A nanobody interface with an AraC family transcriptional regulator from Hymenobacter

The target, possibly a single domain of this regulator, has the sequence: MEDERLYLNPTLTLAELSAHTGLAPRLISFTVNQGFGRSFNDVVNGYRVAEVKRRLAAPDARRFTLLGLALECGFNSKTTFNRIFKQFTGQAPSEWGNK

The starting binder is a nanobody with the sequence: QVQLQESGGGLVQAGGSLRLSCVASGRISSINIDVWFRQAPGKERKFVAAILSGVTNYAESVKGRFTISRDNAKNTVHLQMNSLKPEDTAVYYCHSIDLRRLRGYWGKGTQVTVSS

Co-folded model of the target and the binder:
Amino acid sequence: MEDERLYLNPTLTLAELSAHTGLAPRLISFTVNQGFGRSFNDVVNGYRVAEVKRRLAAPDARRFTLLGLALECGFNSKTTFNRIFKQFTGQAPSEWGNK
Amino acid sequence: QVQLQESGGGLVQAGGSLRLSCVASGRISSINIDVWFRQAPGKERKFVAAILSGVTNYAESVKGRFTISRDNAKNTVHLQMNSLKPEDTAVYYCHSIDLRRLRGYWGKGTQVTVSS
């Protein structure tokens, strides 16, 4: 049937996944940490940042604002996007691609 | 792409048993949540059971009667359904959430019909 990239959904949180499955949030977070060495949020945000970077490298990137692109990639605020993008890439989003 | 295929549905009398299987046709990471949902005609899809790394959870209406399990070697999830009741009649869907790739997959469903 259909598959979906869950990280593009801005409502994807540990709490929502817990509610969807009935599994304790701590079980989910512990399992992800044990298996990948990263928190659930870091896994999600890593994919979101990777998607922004991919979209910014695409031929049509100039058609989007940075914030508009971030929202399409699952971020739900400019503040969160700026902080997470810098955390993962070492650069603020405004600095990406300007160099 | 991963595709999920359910099997094992059918017609059974109340009090009977069925074993559903859900086979993935691609690679799902070993860290994934498998879920069974069901949808009766005209109703919303409802949670039945979930499993993550051997830890299970069940809807109250099926506790003690249904058992979810995963066979990692066969990339298959099972739902053993015992003491079936007419209200268990529904299309049963498997859903898999790959926690490494953060992708969700849905099967096409298998009909379970429990006659009185």

Residues are numbered sequentially along each chain, without an antibody numbering scheme. The site combines the target's charged N-terminal segment, Met1 to Arg5, with a largely helical surface extending from Leu6 to Tyr47. The binder's CDR1 and CDR2 lie against the stretch from Thr21 to Phe36, while CDR3 reaches toward Tyr47 and runs alongside the N-terminal segment. All structures and effects described here come from computer models rather than measurements.

The first mutant combines p.Ile33Tyr in CDR1 with p.Leu99Phe in CDR3, and its affinity in silico falls far below that of the starting design. Originally, Ile33 rests on the target's Thr21, Leu23 and Ile28, and Leu99 on its Val32. The mutant cannot be placed reliably on the target. Aromatic rings may be too bulky here, though either substitution could be responsible.

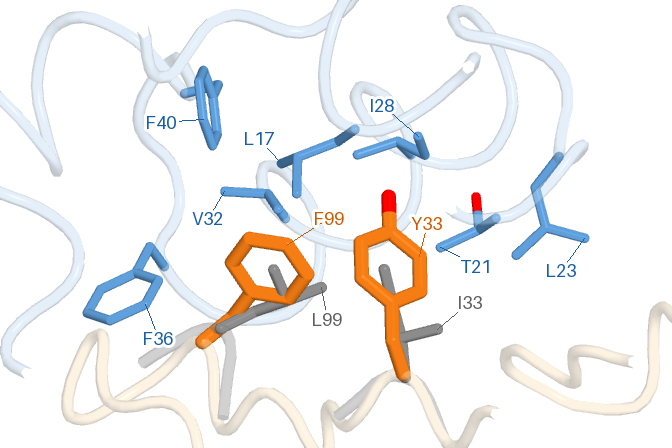
Binder substitutions p.Ile33Tyr and p.Leu99Phe near target Thr21, Leu23, Ile28 and Val32, with old side chains gray, new ones orange and target residues blue. Each close-up shows one of several predicted models, with close polar atoms joined by dashes; the text follows the consensus of the predictions, so the two can differ.

With p.Asn57Asp in CDR2 and p.Leu102Phe in CDR3, the binder is predicted to underperform the starting design. Asp57 still touches the target's Gly22 but loses the hydrogen bond to its backbone, perhaps because aspartate lacks the amide donor. Leu102 lies among the target's Tyr7, Val43, Val44 and Tyr47; phenylalanine gives up Tyr7 and reaches Val32 and Phe40. The two effects cannot be separated.

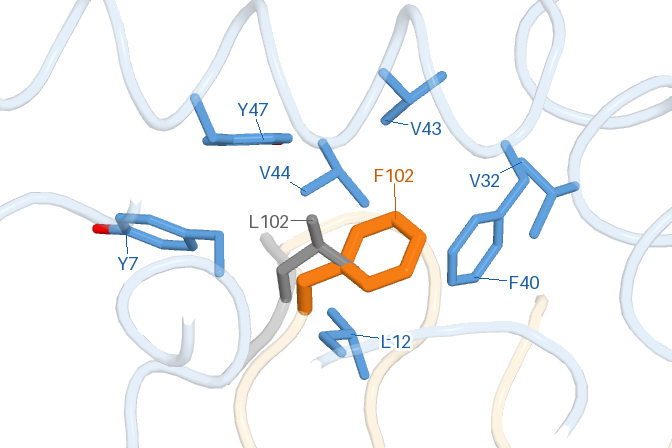
Binder p.Leu102Phe among target Tyr7, Val32, Phe40, Val43, Val44 and Tyr47.

Introduced into the starting binder, p.Leu102Gly severely impairs predicted binding. The main-chain hydrogen bond to the target's Leu6 survives, but all packing against Tyr7, Val43, Val44 and Tyr47 disappears. This suggests that the backbone bond is insufficient without a side chain to fill the hydrophobic pocket.

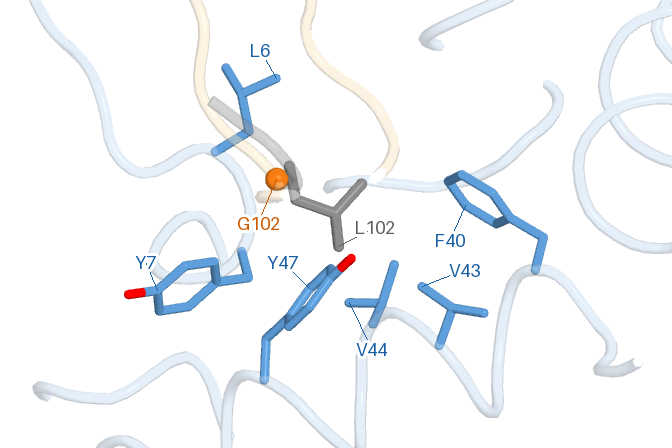
Binder p.Leu102Gly beside target Leu6, Tyr7, Val43, Val44 and Tyr47.

Predicted affinity for the p.Arg103Ala mutant drops sharply. In CDR3, Arg103 forms a salt bridge with the target's Asp3 and lies against its Arg5 despite their like charges. With alanine, no dependable binding mode emerges. The long, positive side chain probably helps secure the target's acidic N-terminal segment.

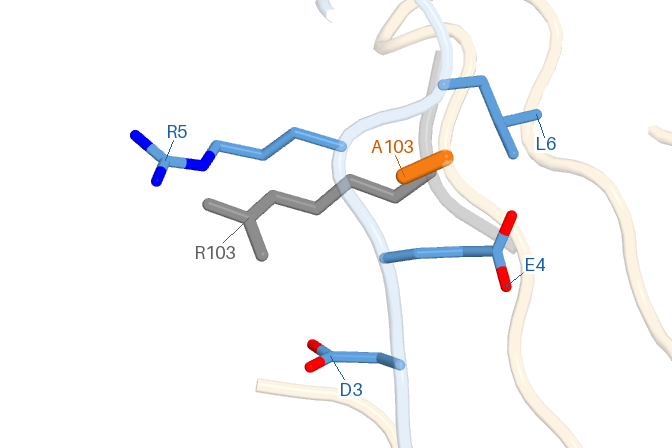
Binder p.Arg103Ala, laid onto the earlier design's pose, beside target Asp3, Glu4, Arg5 and Leu6.

Carrying p.Leu102Tyr, the modelled complex appears far less stable than the best design so far, still the starting sequence. Leucine's snug position near the target's Val43 and Val44 gives way to an uncertain placement of the binder. Tyrosine's rigid ring and polar hydroxyl may both be awkward in this pocket.

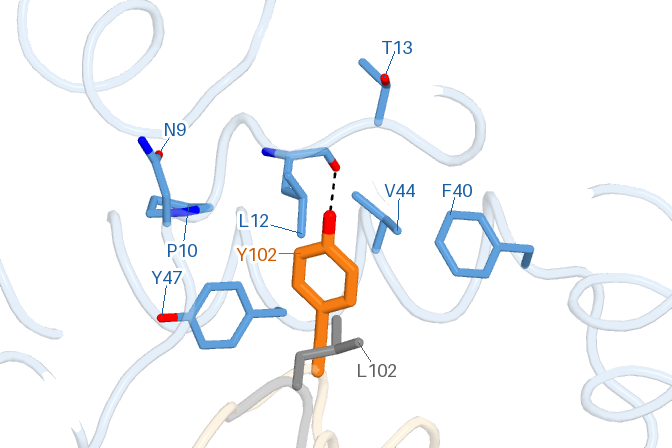
Binder p.Leu102Tyr with target Leu12, Phe40, Val44 and Tyr47.

Judged against the best design so far, p.Gly104Ser in CDR3 confers essentially no change in predicted binding. Serine keeps glycine's main-chain hydrogen bond with the target's Glu4 and adds contact with its Leu6. There is evidently room for a side chain, but no clear reward, and glycine stays.

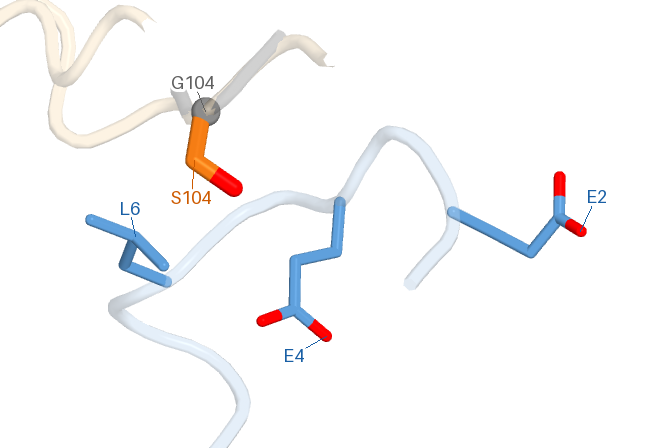
Binder p.Gly104Ser beside target Glu2, Glu4 and Leu6.

In silico, the p.Leu102Asp mutant's affinity declines steeply, and its position on the target becomes unreliable. Aspartate is roughly leucine's shape, but burying its charge among the target's Tyr7, Val43, Val44 and Tyr47 would mean shedding water with little compensation.

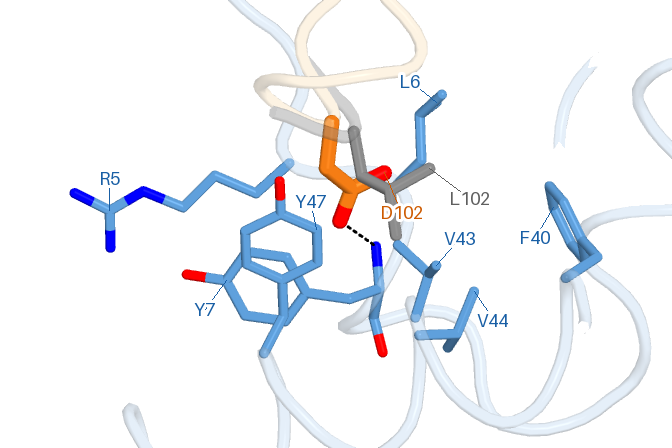
Binder p.Leu102Asp near target Tyr7, Phe40, Val43, Val44 and Tyr47.

A binder with p.Leu52Gln in CDR2 and p.Gly104Tyr is expected to perform far worse than the best design so far. Leu52 covers the target's Leu23, Leu27, Ile28 and Thr31; glutamine loses Ile28 and hydrogen-bonds to Thr31. Tyr104 adds packing on the target's Glu4 and Leu6 and a hydrogen bond to the Asp3 backbone, while binder Arg103 loses its salt bridge. The new bonds may not repay a polar group on a greasy patch or a disturbed N-terminal segment, but neither cause is isolated.

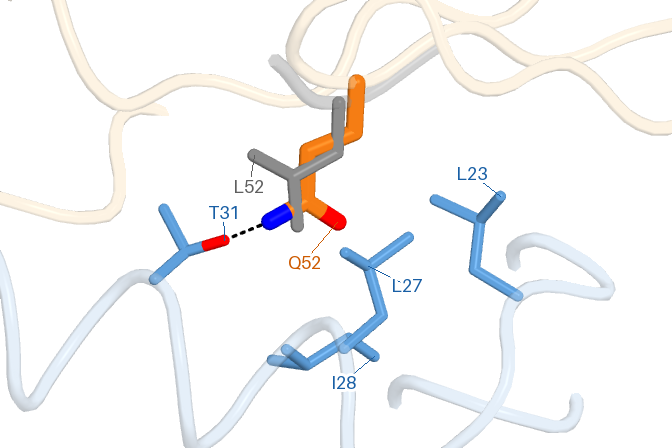
Binder p.Leu52Gln against target Leu23, Leu27, Ile28 and Thr31.

The substitution p.Gly104Leu has no appreciable effect on computed binding and is not retained. Like serine, leucine preserves the backbone bond to the target's Glu4 and touches its Leu6. Binder Leu99 also gains contact with target Ile28. With such different side chains performing alike, position 104 seems to contribute mainly through its backbone.

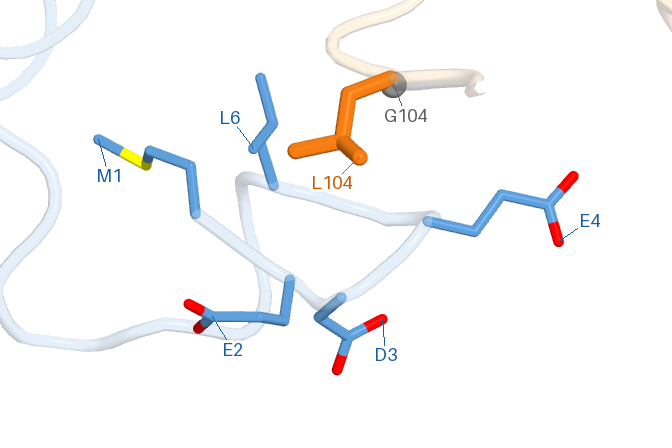
Binder p.Gly104Leu beside target Glu2, Asp3, Glu4 and Leu6.

For the mutant pairing p.Ile33Pro with p.Leu102Pro, predicted affinity goes down heavily. Both original residues sit on hydrophobic parts of the target, and without them no convincing complex is obtained. Proline restricts the backbone and lacks an amide hydrogen, which could disrupt the pairing of binder residue 102 with target Leu6. The change at 33 may also contribute.

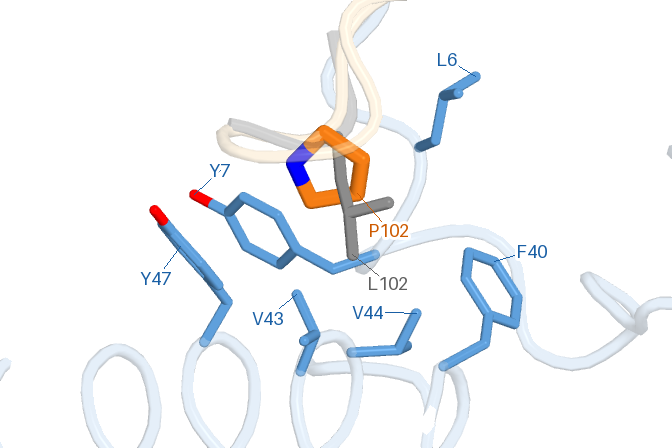
Binder p.Leu102Pro near target Leu6, Tyr7, Val43, Val44 and Tyr47.

With p.Tyr105Asp in CDR3, the complex is modelled as much less stable than the best design so far. Tyr105 lies against the target's Asp3, whereas aspartate makes no consistent contact. A broad packing surface is lost, and the new negative charge is probably unwelcome beside the target's Glu2, Asp3 and Glu4.

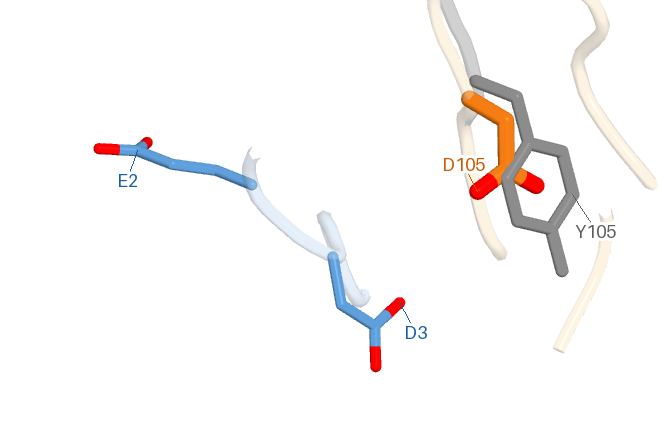
Binder p.Tyr105Asp near target Glu2 and Asp3.

Relative to the best design so far, p.Ile31Leu in CDR1 together with p.Tyr105Asp confers diminished predicted binding. Leu31 touches the target's Gly35 and Phe36, as isoleucine does. Asp105 now sits near the like-charged target Glu4, and binder Arg103 loses its salt bridge to Asp3. The decline is milder than with p.Tyr105Asp alone, for reasons the contacts leave unclear.

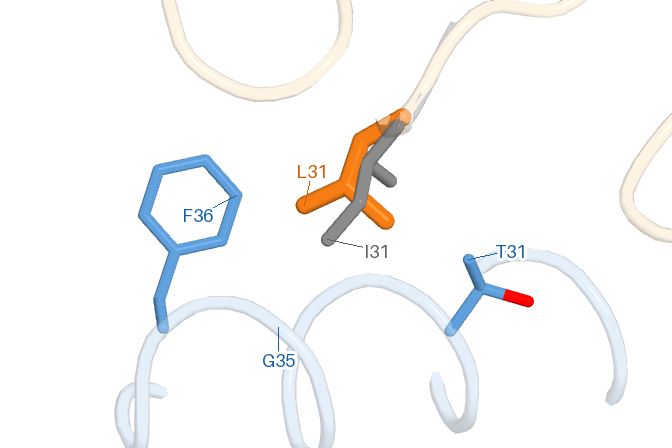
Binder p.Ile31Leu against target Thr31, Gly35 and Phe36.

The computed affinity of the p.Arg100Glu mutant improves over the starting design, making it the best design so far and the parent of subsequent mutants. Like arginine, glutamate at this CDR3 position rests on the target's Phe36 and hydrogen-bonds through its backbone to Tyr47. The unchanged contacts do not explain the gain. One possibility is that reversing a charge eases repulsion within the binder's arginine-rich loop.

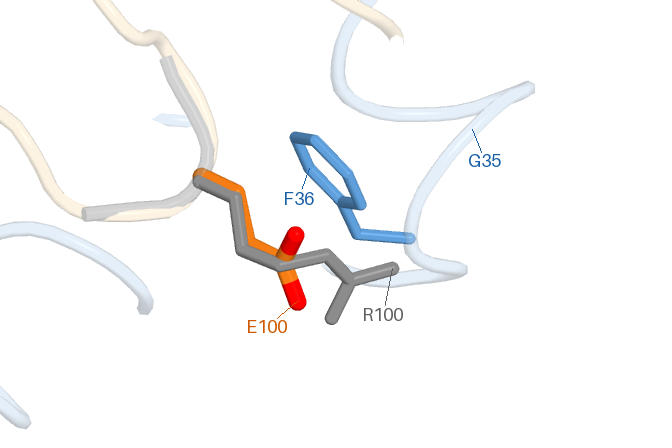
Binder p.Arg100Glu beside target Gly35 and Phe36.

When p.Arg101Val and p.Leu102Tyr are added in CDR3, the binder is predicted to fall well short of the best design so far. Arg101 only grazes the target's Tyr7 and Tyr47, while valine settles against Tyr47. Tyr102 keeps the backbone bond to target Leu6 and contacts Phe40, Val43 and Val44, but loses Tyr7 and Tyr47. Given its earlier result alone, tyrosine is the likelier culprit.

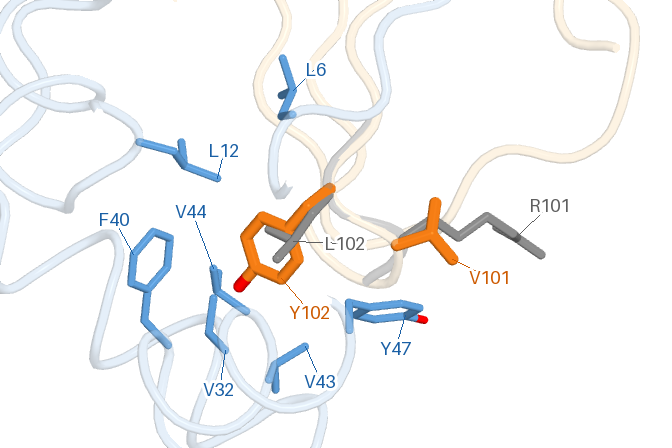
Binder p.Arg101Val and p.Leu102Tyr with target Leu6, Phe40, Val43, Val44 and Tyr47.

Introduced together, p.Ser29Tyr in CDR1 and p.Leu99Asn greatly weaken predicted binding compared with the best design so far. Ser29 merely brushes the target's Phe36, and Leu99 covers its Val32; the mutant has no trustworthy docked position. Asparagine seems a poor partner for that nonpolar surface, although the bulk of Tyr29 could also interfere.

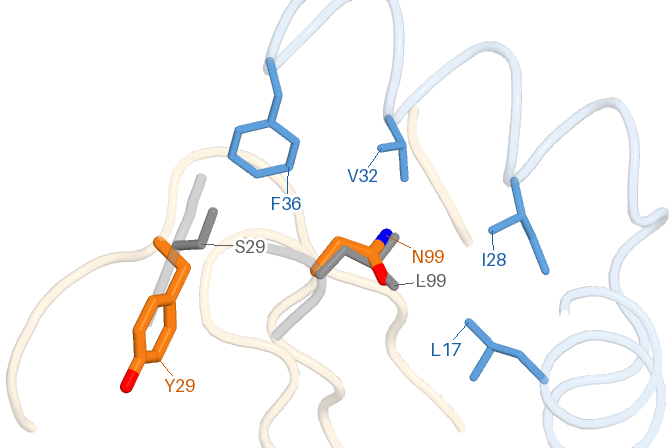
Binder p.Ser29Tyr and p.Leu99Asn near target Leu17, Ile28, Val32 and Phe36.

Predicted affinity for the mutant with p.Ile31Trp and the CDR2 substitution p.Ser53Arg goes up over the best design so far, and both are kept. Trp31 meets the same target residues as isoleucine does in this background, Thr31, Gly35 and Phe36. Its flat ring may cover more of the helix where glycine leaves room. Arg53, like serine, only skims target Thr31. Elsewhere, binder Leu99 reaches target Ile28, and binder Trp106 hydrogen-bonds to the Met1 backbone. Neither substitution can be credited alone.

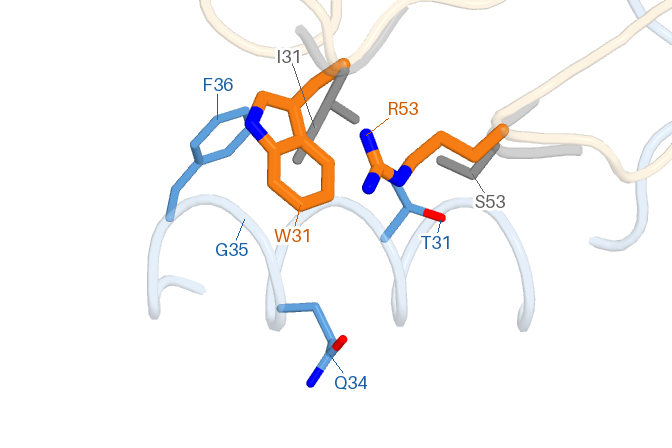
Binder p.Ile31Trp and p.Ser53Arg beside target Thr31, Gln34, Gly35 and Phe36.

The best design overall carries p.Ile31Trp, p.Ser53Arg and p.Arg100Glu. It is predicted to bind far better than the starting design, with a confidently modelled interface. Its sequence is: QVQLQESGGGLVQAGGSLRLSCVASGRISSWNIDVWFRQAPGKERKFVAAILRGVTNYAESVKGRFTISRDNAKNTVHLQMNSLKPEDTAVYYCHSIDLERLRGYWGKGTQVTVSS

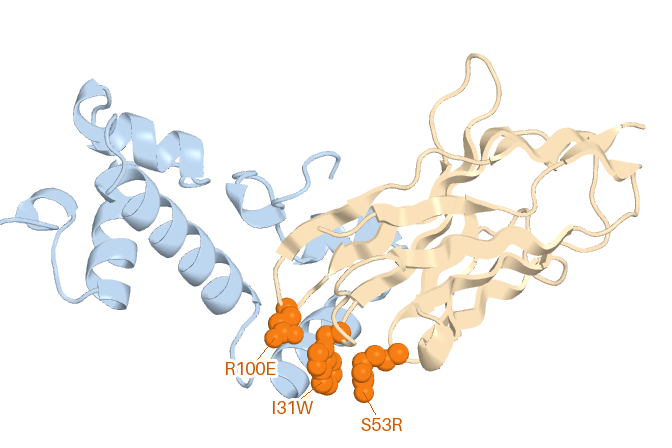
The whole final complex, with the target pale blue, the binder pale orange and side chains that differ from the start as orange spheres.

The predictions favor a binder that covers this target's hydrophobic patches with well-fitted side chains. The clearest preference is for leucine at binder position 102, among target Tyr7, Val43, Val44 and Tyr47; every mutant with glycine, aspartate, proline or an aromatic residue there fares worse. Aliphatic residues also appear suitable at binder positions 33 and 52, around target Leu23 and Ile28, and at 99, on Val32. That evidence comes only from paired substitutions, as does the case for the hydrogen-bonding Asn57.

Along the target's acidic N-terminus, the predictions favor keeping binder Arg103, which pairs with target Glu4 in the final model, and Tyr105, where aspartate is best avoided. Binder positions 102 and 104 supply backbone bonds to target Leu6 and Glu4, with 104 accepting glycine, serine or leucine. Near target Phe36, the models prefer glutamate to arginine at binder position 100, and favor Trp31 in combination with Arg53.